Side-chain substitutions in a nanobody against a bacterial DUF1320 domain-containing protein

Target, a bacterial DUF1320 domain-containing protein: MYLTPEELKSHMYAHIVEEITEGDEQIVLQAIEAAVEEVRSYLRPRYDTDRIFAAEGSERNALVLENTKIVTVWNLIKLSNVETIYEIWKERYDRVIKYLEGVAAGTRTPSLPLLTDEKGEVRIKMRCGSNPKFRHSF

Starting nanobody, numbered sequentially along the chain: EVQLVESGGGLVQPGRSLTLSCAASGSGFEFAPMGWYRQAPGKQRELVAAIFEGDTYYADSVKGRFTISRDNAKNSIYLQMNSLRPEDTALYYCARARLRIGRYYYWGQGTQVTVSS

The predicted pose of the binder on its target:
């Protein structure tokens, strides 16, 4: 699995996860699964999400992993509906979604495996142009 | 068991400052979401400020005037209230979130803040 309950507990999220779920690992696993699928849905139009989410350990993209953790914890917080943590975490979640919307729209271009067609060619053609001034800037 | 004791309320003139304190007991303080609520007569209790892991939230009515802080060594949170206005008059409650499924808090008894000429 892409993100484990243990990895949530190795961060400042551990107390949130344990207190909300009261040790019920099934609740945590369901929240993780929902978060992975939500993040995947934003990436799927442009990126090879099967490869992204098959990555393990340190081969996982750090930003995708962190965003998946934030969305997972958000799913758990919604179960508690506690206003203090809800307002704080909603801001974190909204920033993640705004980022992912940019990725889906192509206005943000993370270093992730691009979606390829059945012949292995990239489906989304990058706009590559030679501009003499940009050659000096790269 | 969790207990919360507020202090620092009082009568002050508009434009002045107060600092509220909330001393907490019980385990797990360091990672508990904490907040200040207030309730004016005839109004519903409203969230004023919240703090979790160094992140903060403020109601629009107090942004720029109030600052919440946490001191884990003293198991305490504080609310620095500057530029006080008559509409800030309320009973102020310290709250510690219970992150169980549902909506639950531990509450203090409250400390009265009155802003009047």
């Amino acid at each position: 699995m892409y993100l484990t309950p243990e990895e949530l507990k190795s961060h400042m999220y551990a107390h949130i996860v344990e207190e909300i779920t009261e040790g019920d690992e099934q609740i945590v696993l369901q929240a993780i699964e929902a978060a992975v699928e939500e993040v995947r849905s934003y990436l799927r139009p442009r990126y090879d999400t099967d490869r992204i989410f098959a990555a393990e350990g340190s081969e996982r993209n750090a930003l995708v992993l962190e965003n998946t953790k934030i969305v997972t914890v958000w799913n758990l917080i919604k179960l508690s509906n506690v206003e203090t943590i809800y307002e704080i975490w909603k801001e974190r979640y909204d920033r993640v979604i705004k980022y992912l919307e940019g990725v889906a729209a192509g206005t943000r271009t993370p270093s992730l495996p691009l979606l390829t067609d059945e012949k292995g060619e990239v489906r989304i053609k990058m706009r590559c142009g030679s501009n003499p001034k940009f050659r000096h800037s790269f | 068991e969790v207990q919360l004791v507020e202090s620092g309320g009082g009568l002050v003139q508009p434009g002045r400052s107060l600092t509220l304190s909330c001393a907490a007991s019980g385990s797990g303080f360091e990672f508990a979401p904490m907040g200040w609520y207030r309730q004016a007569p005839g109004k519903q209790r409203e969230l004023v400020a919240a703090i979790f892991e160094g992140d903060t939230y403020y109601a629009d009515s107090v942004k720029g005037r109030f600052t919440i802080s946490r001191d884990n060594a003293k198991n305490s949170i504080y609310l620095q209230m500057n530029s006080l206005r008559p509409e800030d008059t309320a009973l102020y409650y310290c709250a510690r979130a219970r992150l169980r499924i549902g909506r639950y808090y531990y509450w203090g008894q409250g400390t009265q803040v009155t802003v009047s000429s």

All structures and binding effects described here are inferred by computation, not measured.

Variant 1. The substitutions F52->E and E53->G, both in the nanobody's CDR2, are together predicted to weaken binding. In the starting design, F52 rests against target I16, I85 and W89, while E53 touches target M12. The variant has no reliably modelled pose. A carboxylate is probably a poor replacement for an aromatic ring on such a hydrophobic patch, although removing the side chain at 53 may also contribute.

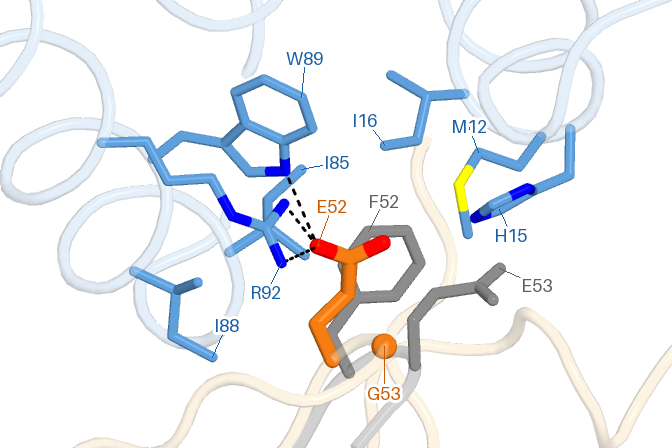
F52->E and E53->G, with old side chains in gray, new in orange, and target residues including M12, I16, I85 and W89 in blue. These views use one predicted model apiece and draw its polar contacts as dashes; the description keeps to bonds found in a majority of the models.

Variant 2. F31->L in CDR1 leaves predicted binding about the same. Leucine lies against target H15 just as phenylalanine does, so this contact does not seem to require a ring. A few contacts drop out elsewhere, including binder F52 with target W89 and binder E53 with target M12, at no clear cost. The starting design remains the parent sequence.

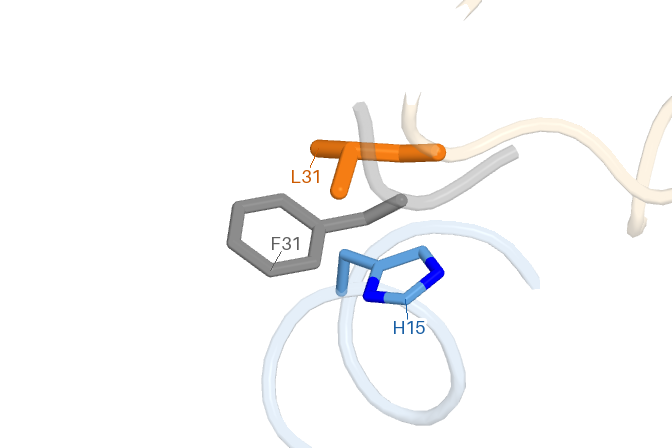
F31->L beside target H15.

Variant 3. Combining E53->W in CDR2 with R100->H in CDR3 is expected to hurt. In the parent sequence, R100 forms a salt bridge with target E22, and E53 sits by target M12. Histidine is shorter than arginine and mostly neutral, so it would struggle to keep that bridge, and tryptophan may crowd its surroundings. The variant cannot be placed with confidence, and either substitution could be responsible.

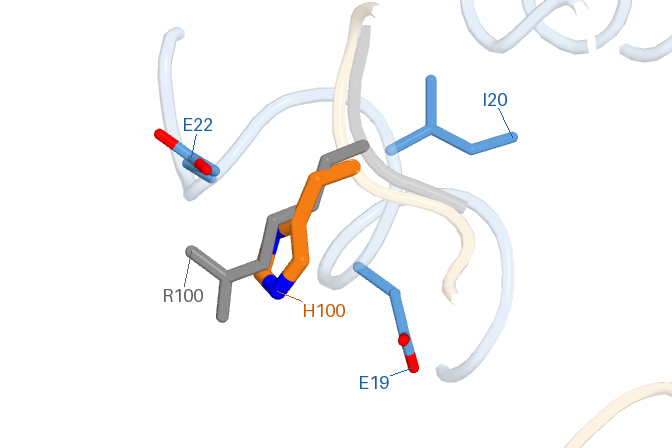
R100->H near target E19, I20 and E22.

Variant 4. For T56->A in CDR2 plus Y105->L in CDR3, the predicted effect is negative. T56 only grazes target I88, whereas Y105 covers target V82 and T84 and hydrogen bonds to the backbone of E83 and T84. A leucine side chain cannot make those bonds. That makes position 105 the likelier cause, but the two changes are not separated and the new binding geometry is uncertain.

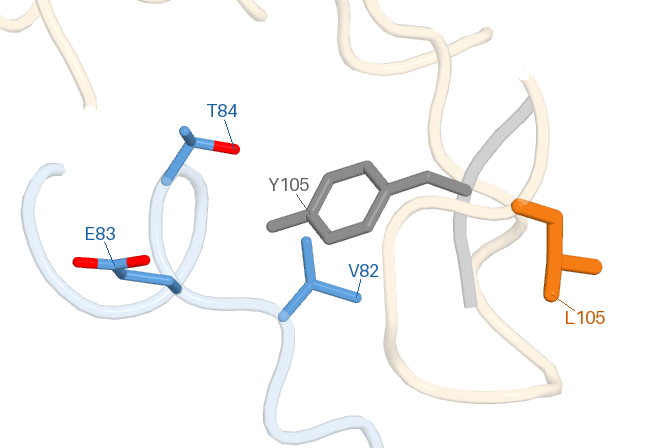
Y105->L alongside target V82, E83 and T84.

Variant 5. On its own, Y57->L in CDR2 is predicted to destabilize the complex. The tyrosine lies against target E87, and with leucine no dependable pose emerges. A flat ring can cover the aliphatic stem of a glutamate while tolerating the charge nearby, which a shorter, branched side chain may do less well.

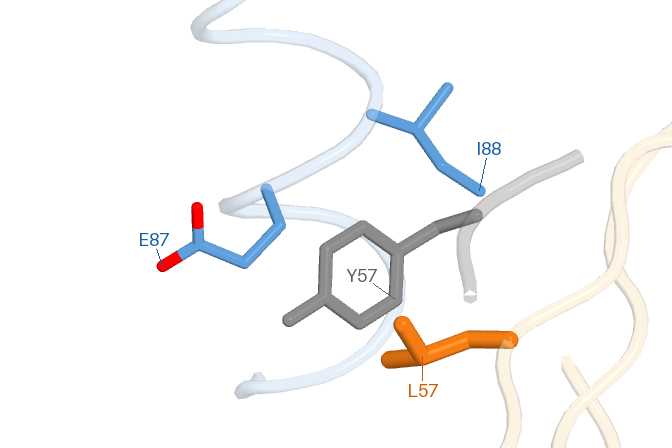
Y57->L next to target E87 and I88.

Variant 6. The substitutions P33->V in CDR1 and E53->D in CDR2 are together predicted to strengthen binding greatly. Proline contacts target I85, while valine reaches both T84 and I85. Aspartate keeps the contact with target M12. Elsewhere, binder A50 gains packing against target I88 and binder Y37 loses it against target T84. A closer fit of valine to this helix is a plausible explanation, though neither substitution is tested alone. Both carry forward into the new parent sequence.

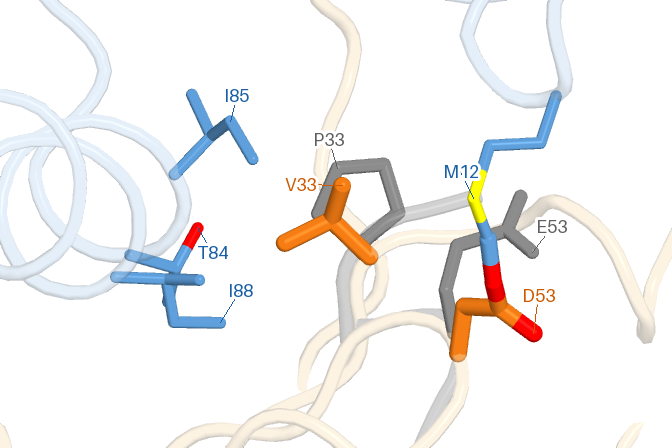
P33->V and E53->D with target M12, T84, I85 and I88.

Variant 7. Y105->F in CDR3 is expected to hurt badly. This removes only the hydroxyl, the group through which tyrosine bonds to the target backbone at E83 and T84. The ring that meets target V82 and T84 is still present, yet the complex can no longer be modelled confidently. The hydroxyl therefore appears to be an important anchor.

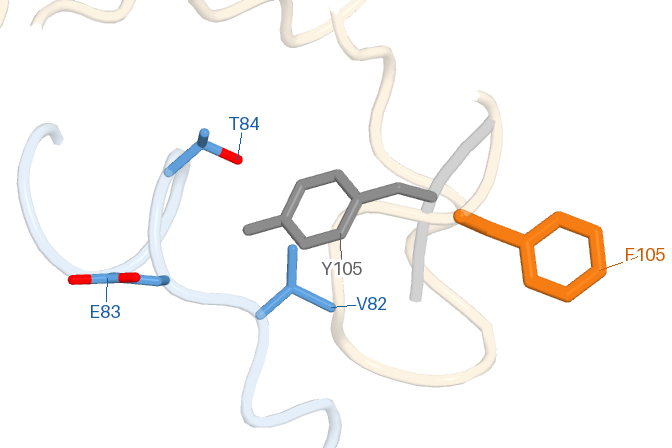
Y105->F shown with target V82, E83 and T84.

Variant 8. With F52->E in CDR2 and R98->Y in CDR3, the predicted effect is strongly negative. In the parent sequence, F52 now nestles among target I16, I85, I88 and W89, while R98 only brushes target E19 and V82. No trustworthy pose results. As in variant 1, putting a charge against hydrophobic residues is the natural suspect, but again a second substitution clouds the comparison.

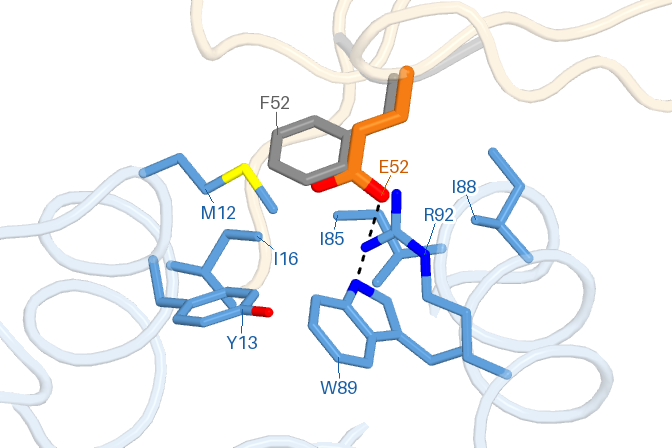
F52->E among target residues including I16, I85, I88 and W89.

Variant 9. Pairing G35->T in CDR1 with I101->Y in CDR3 is predicted to destabilize the complex severely. G35 makes marginal contact with target T84, and I101 leans on target L79. Both replacements add bulk, so crowding at either site could explain the result. Without a reliable model of the bound variant, that remains a guess.

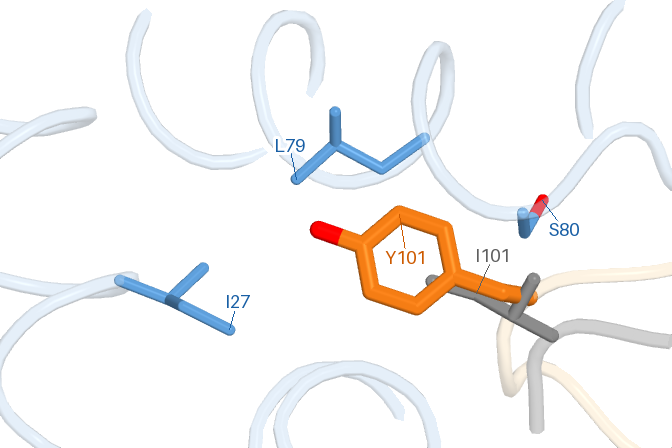
I101->Y near target I27, L79 and S80.

Variant 10. A50->T in CDR2 is predicted to weaken binding sharply. The alanine methyl fits against target T84 and I88, a helical turn apart, and the threonine variant finds no convincing placement. Threonine adds a branch and a polar group right next to the backbone, and there is probably too little room for them so close to the helix.

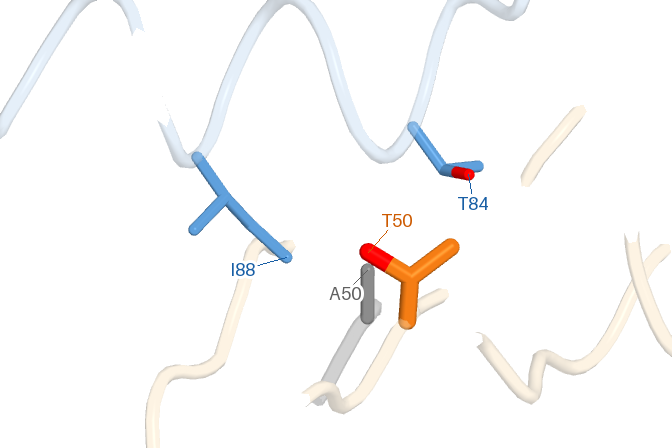
A50->T facing target T84 and I88.

Variant 11. Two CDR2 substitutions, F52->K and D55->E, are expected to hurt a great deal. F52 serves the hydrophobic patch around target I16 and I85, and D55 forms a salt bridge with target R92. The new contacts cannot be established. Lysine may suit the patch as poorly as glutamate seems to, while the longer acid at 55 keeps its charge but could misalign the bridge.

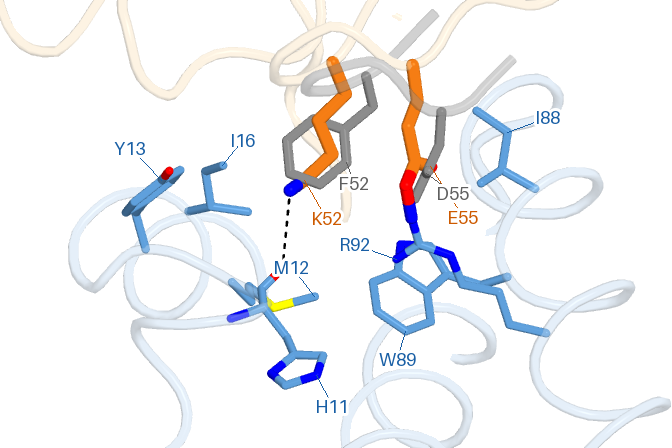
F52->K and D55->E with target residues including I16, I88, W89 and R92.

Variant 12. I51->L and Y57->K, also in CDR2, have a large negative predicted effect. I51 hardly reaches target I88, whereas Y57 rests on target E87. Lysine might look like a good partner for that glutamate, but the variant yields no well-defined complex. Together with variant 5, this suggests that the ring's packing matters, although the change at 51 could also disturb the loop.

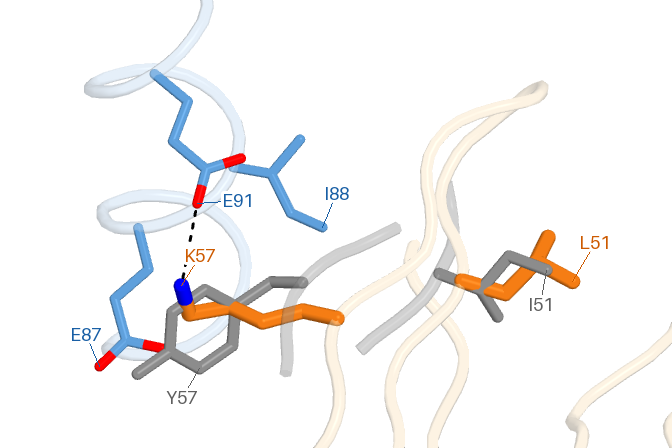
Y57->K and I51->L near target E87, I88 and E91.

Variant 13. R103->G in CDR3 is predicted to stabilize the complex. R103 bonds to the target backbone in the starting design but has no consistent contact in the current parent sequence. Glycine restores a backbone-to-backbone hydrogen bond with target S80, perhaps because its flexibility lets the loop settle. Binder R98 also gains a salt bridge to target E19, and binder L47 and Y57 pick up target E87 and I88, respectively. Packing against target W89, M12 and E22, by binder F52, D53 and R100, is lost. The glycine joins the parent sequence.

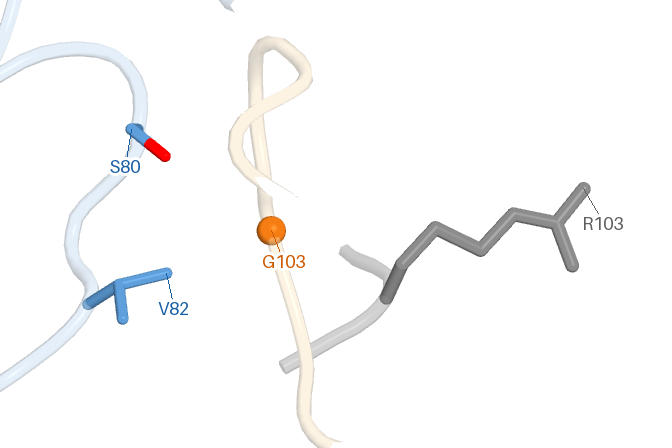
R103->G beside target S80 and V82.

Variant 14. Y105->D in CDR3 is predicted to weaken binding greatly. The tyrosine here touches target V82 and hydrogen bonds to the backbone of target E83, and the aspartate variant has no credible pose. Aspartate is polar, but it is probably too short for that bond, lacks the ring, and brings a negative charge toward a glutamate.

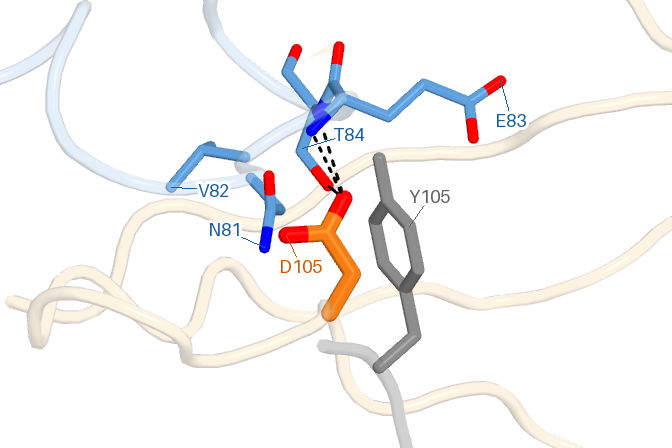
Y105->D with target N81, V82, E83 and T84.

Variant 15. Introducing V33->S in CDR1 along with L99->H in CDR3 is expected to hurt. Serine keeps valine's contacts with target T84 and I85 and adds a hydrogen bond to T84. Histidine, like leucine, meets target I16, E19, V82 and I85, and it adds a hydrogen bond to E19. However, the backbone bonds from position 99 to target I20 and S80 disappear, as does some packing against target E87 and I88. The new polar bonds apparently do not repay these losses and the reduced hydrophobicity, though each substitution's share is unknown.

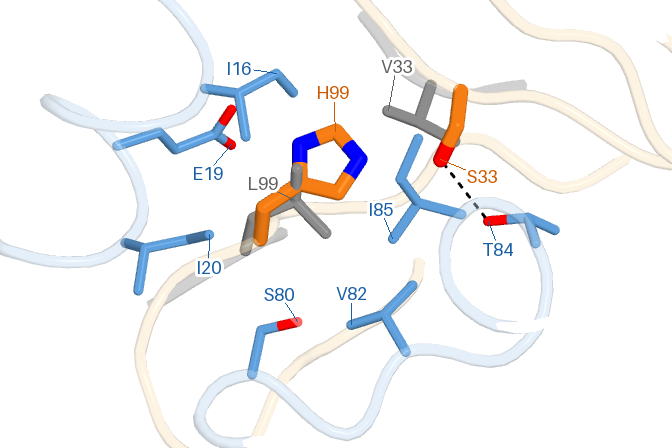
L99->H and V33->S among target residues including I16, E19, V82, T84 and I85.

Variant 16. R98->K in CDR3 is predicted to be roughly neutral. Arginine forms salt bridges with target E19 and E22, while lysine only skims target E19, S80 and V82. The backbone bond between binder L99 and target I20 also goes. These losses would suggest a penalty, so the contacts do not explain the outcome. The parent sequence keeps its arginine.

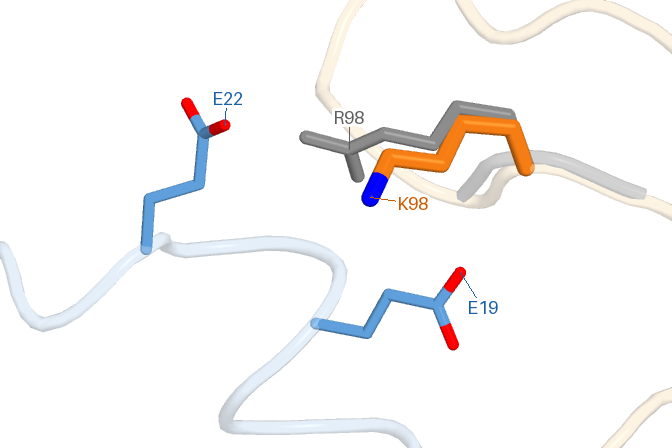
R98->K near target E19 and E22.

The best design overall is variant 13, which carries P33->V, E53->D and R103->G. Its interface is modelled with confidence, and it is predicted to bind far better than the starting nanobody.

Final sequence: EVQLVESGGGLVQPGRSLTLSCAASGSGFEFAVMGWYRQAPGKQRELVAAIFDGDTYYADSVKGRFTISRDNAKNSIYLQMNSLRPEDTALYYCARARLRIGGYYYWGQGTQVTVSS

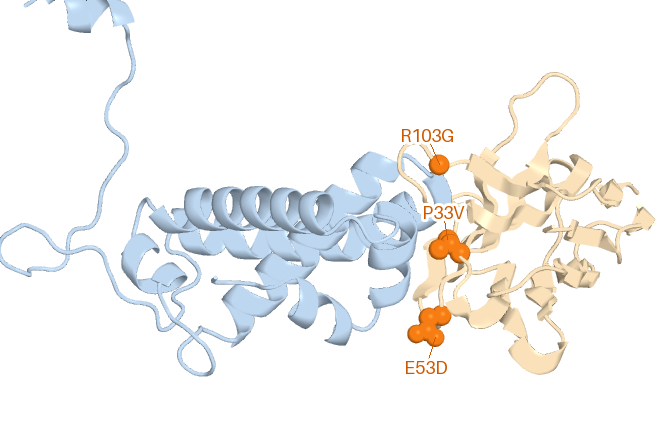
The whole final complex, with the target in pale blue, the nanobody in pale orange, and side chains that differ from the start as orange spheres.

For this target, the predictions favor close hydrophobic packing over the surface formed by its I16, V82, T84, I85 and I88. On the binder, that means a small alanine at 50 and, judging from paired substitutions, valine at 33, phenylalanine at 52 and leucine at 99. Tyrosine is favored at 57, against target E87 and I88, and at 105, where even the loss of its hydroxyl is very costly. Binder framework residues Y37 and L47 meet the same helix, and binder D55 pairs with target R92, though none of the three is tested alone.

In CDR3, the predictions favor a loop that bonds backbone to backbone with target L79 and S80, helped by glycine at 103. Binder positions 31 and 98 appear more forgiving, accepting leucine and lysine respectively. The changes to avoid are extra bulk at 50 and the tested replacements of either tyrosine at 57 or 105, and probably also a charge at 52 or polar side chains at 33 and 99 together.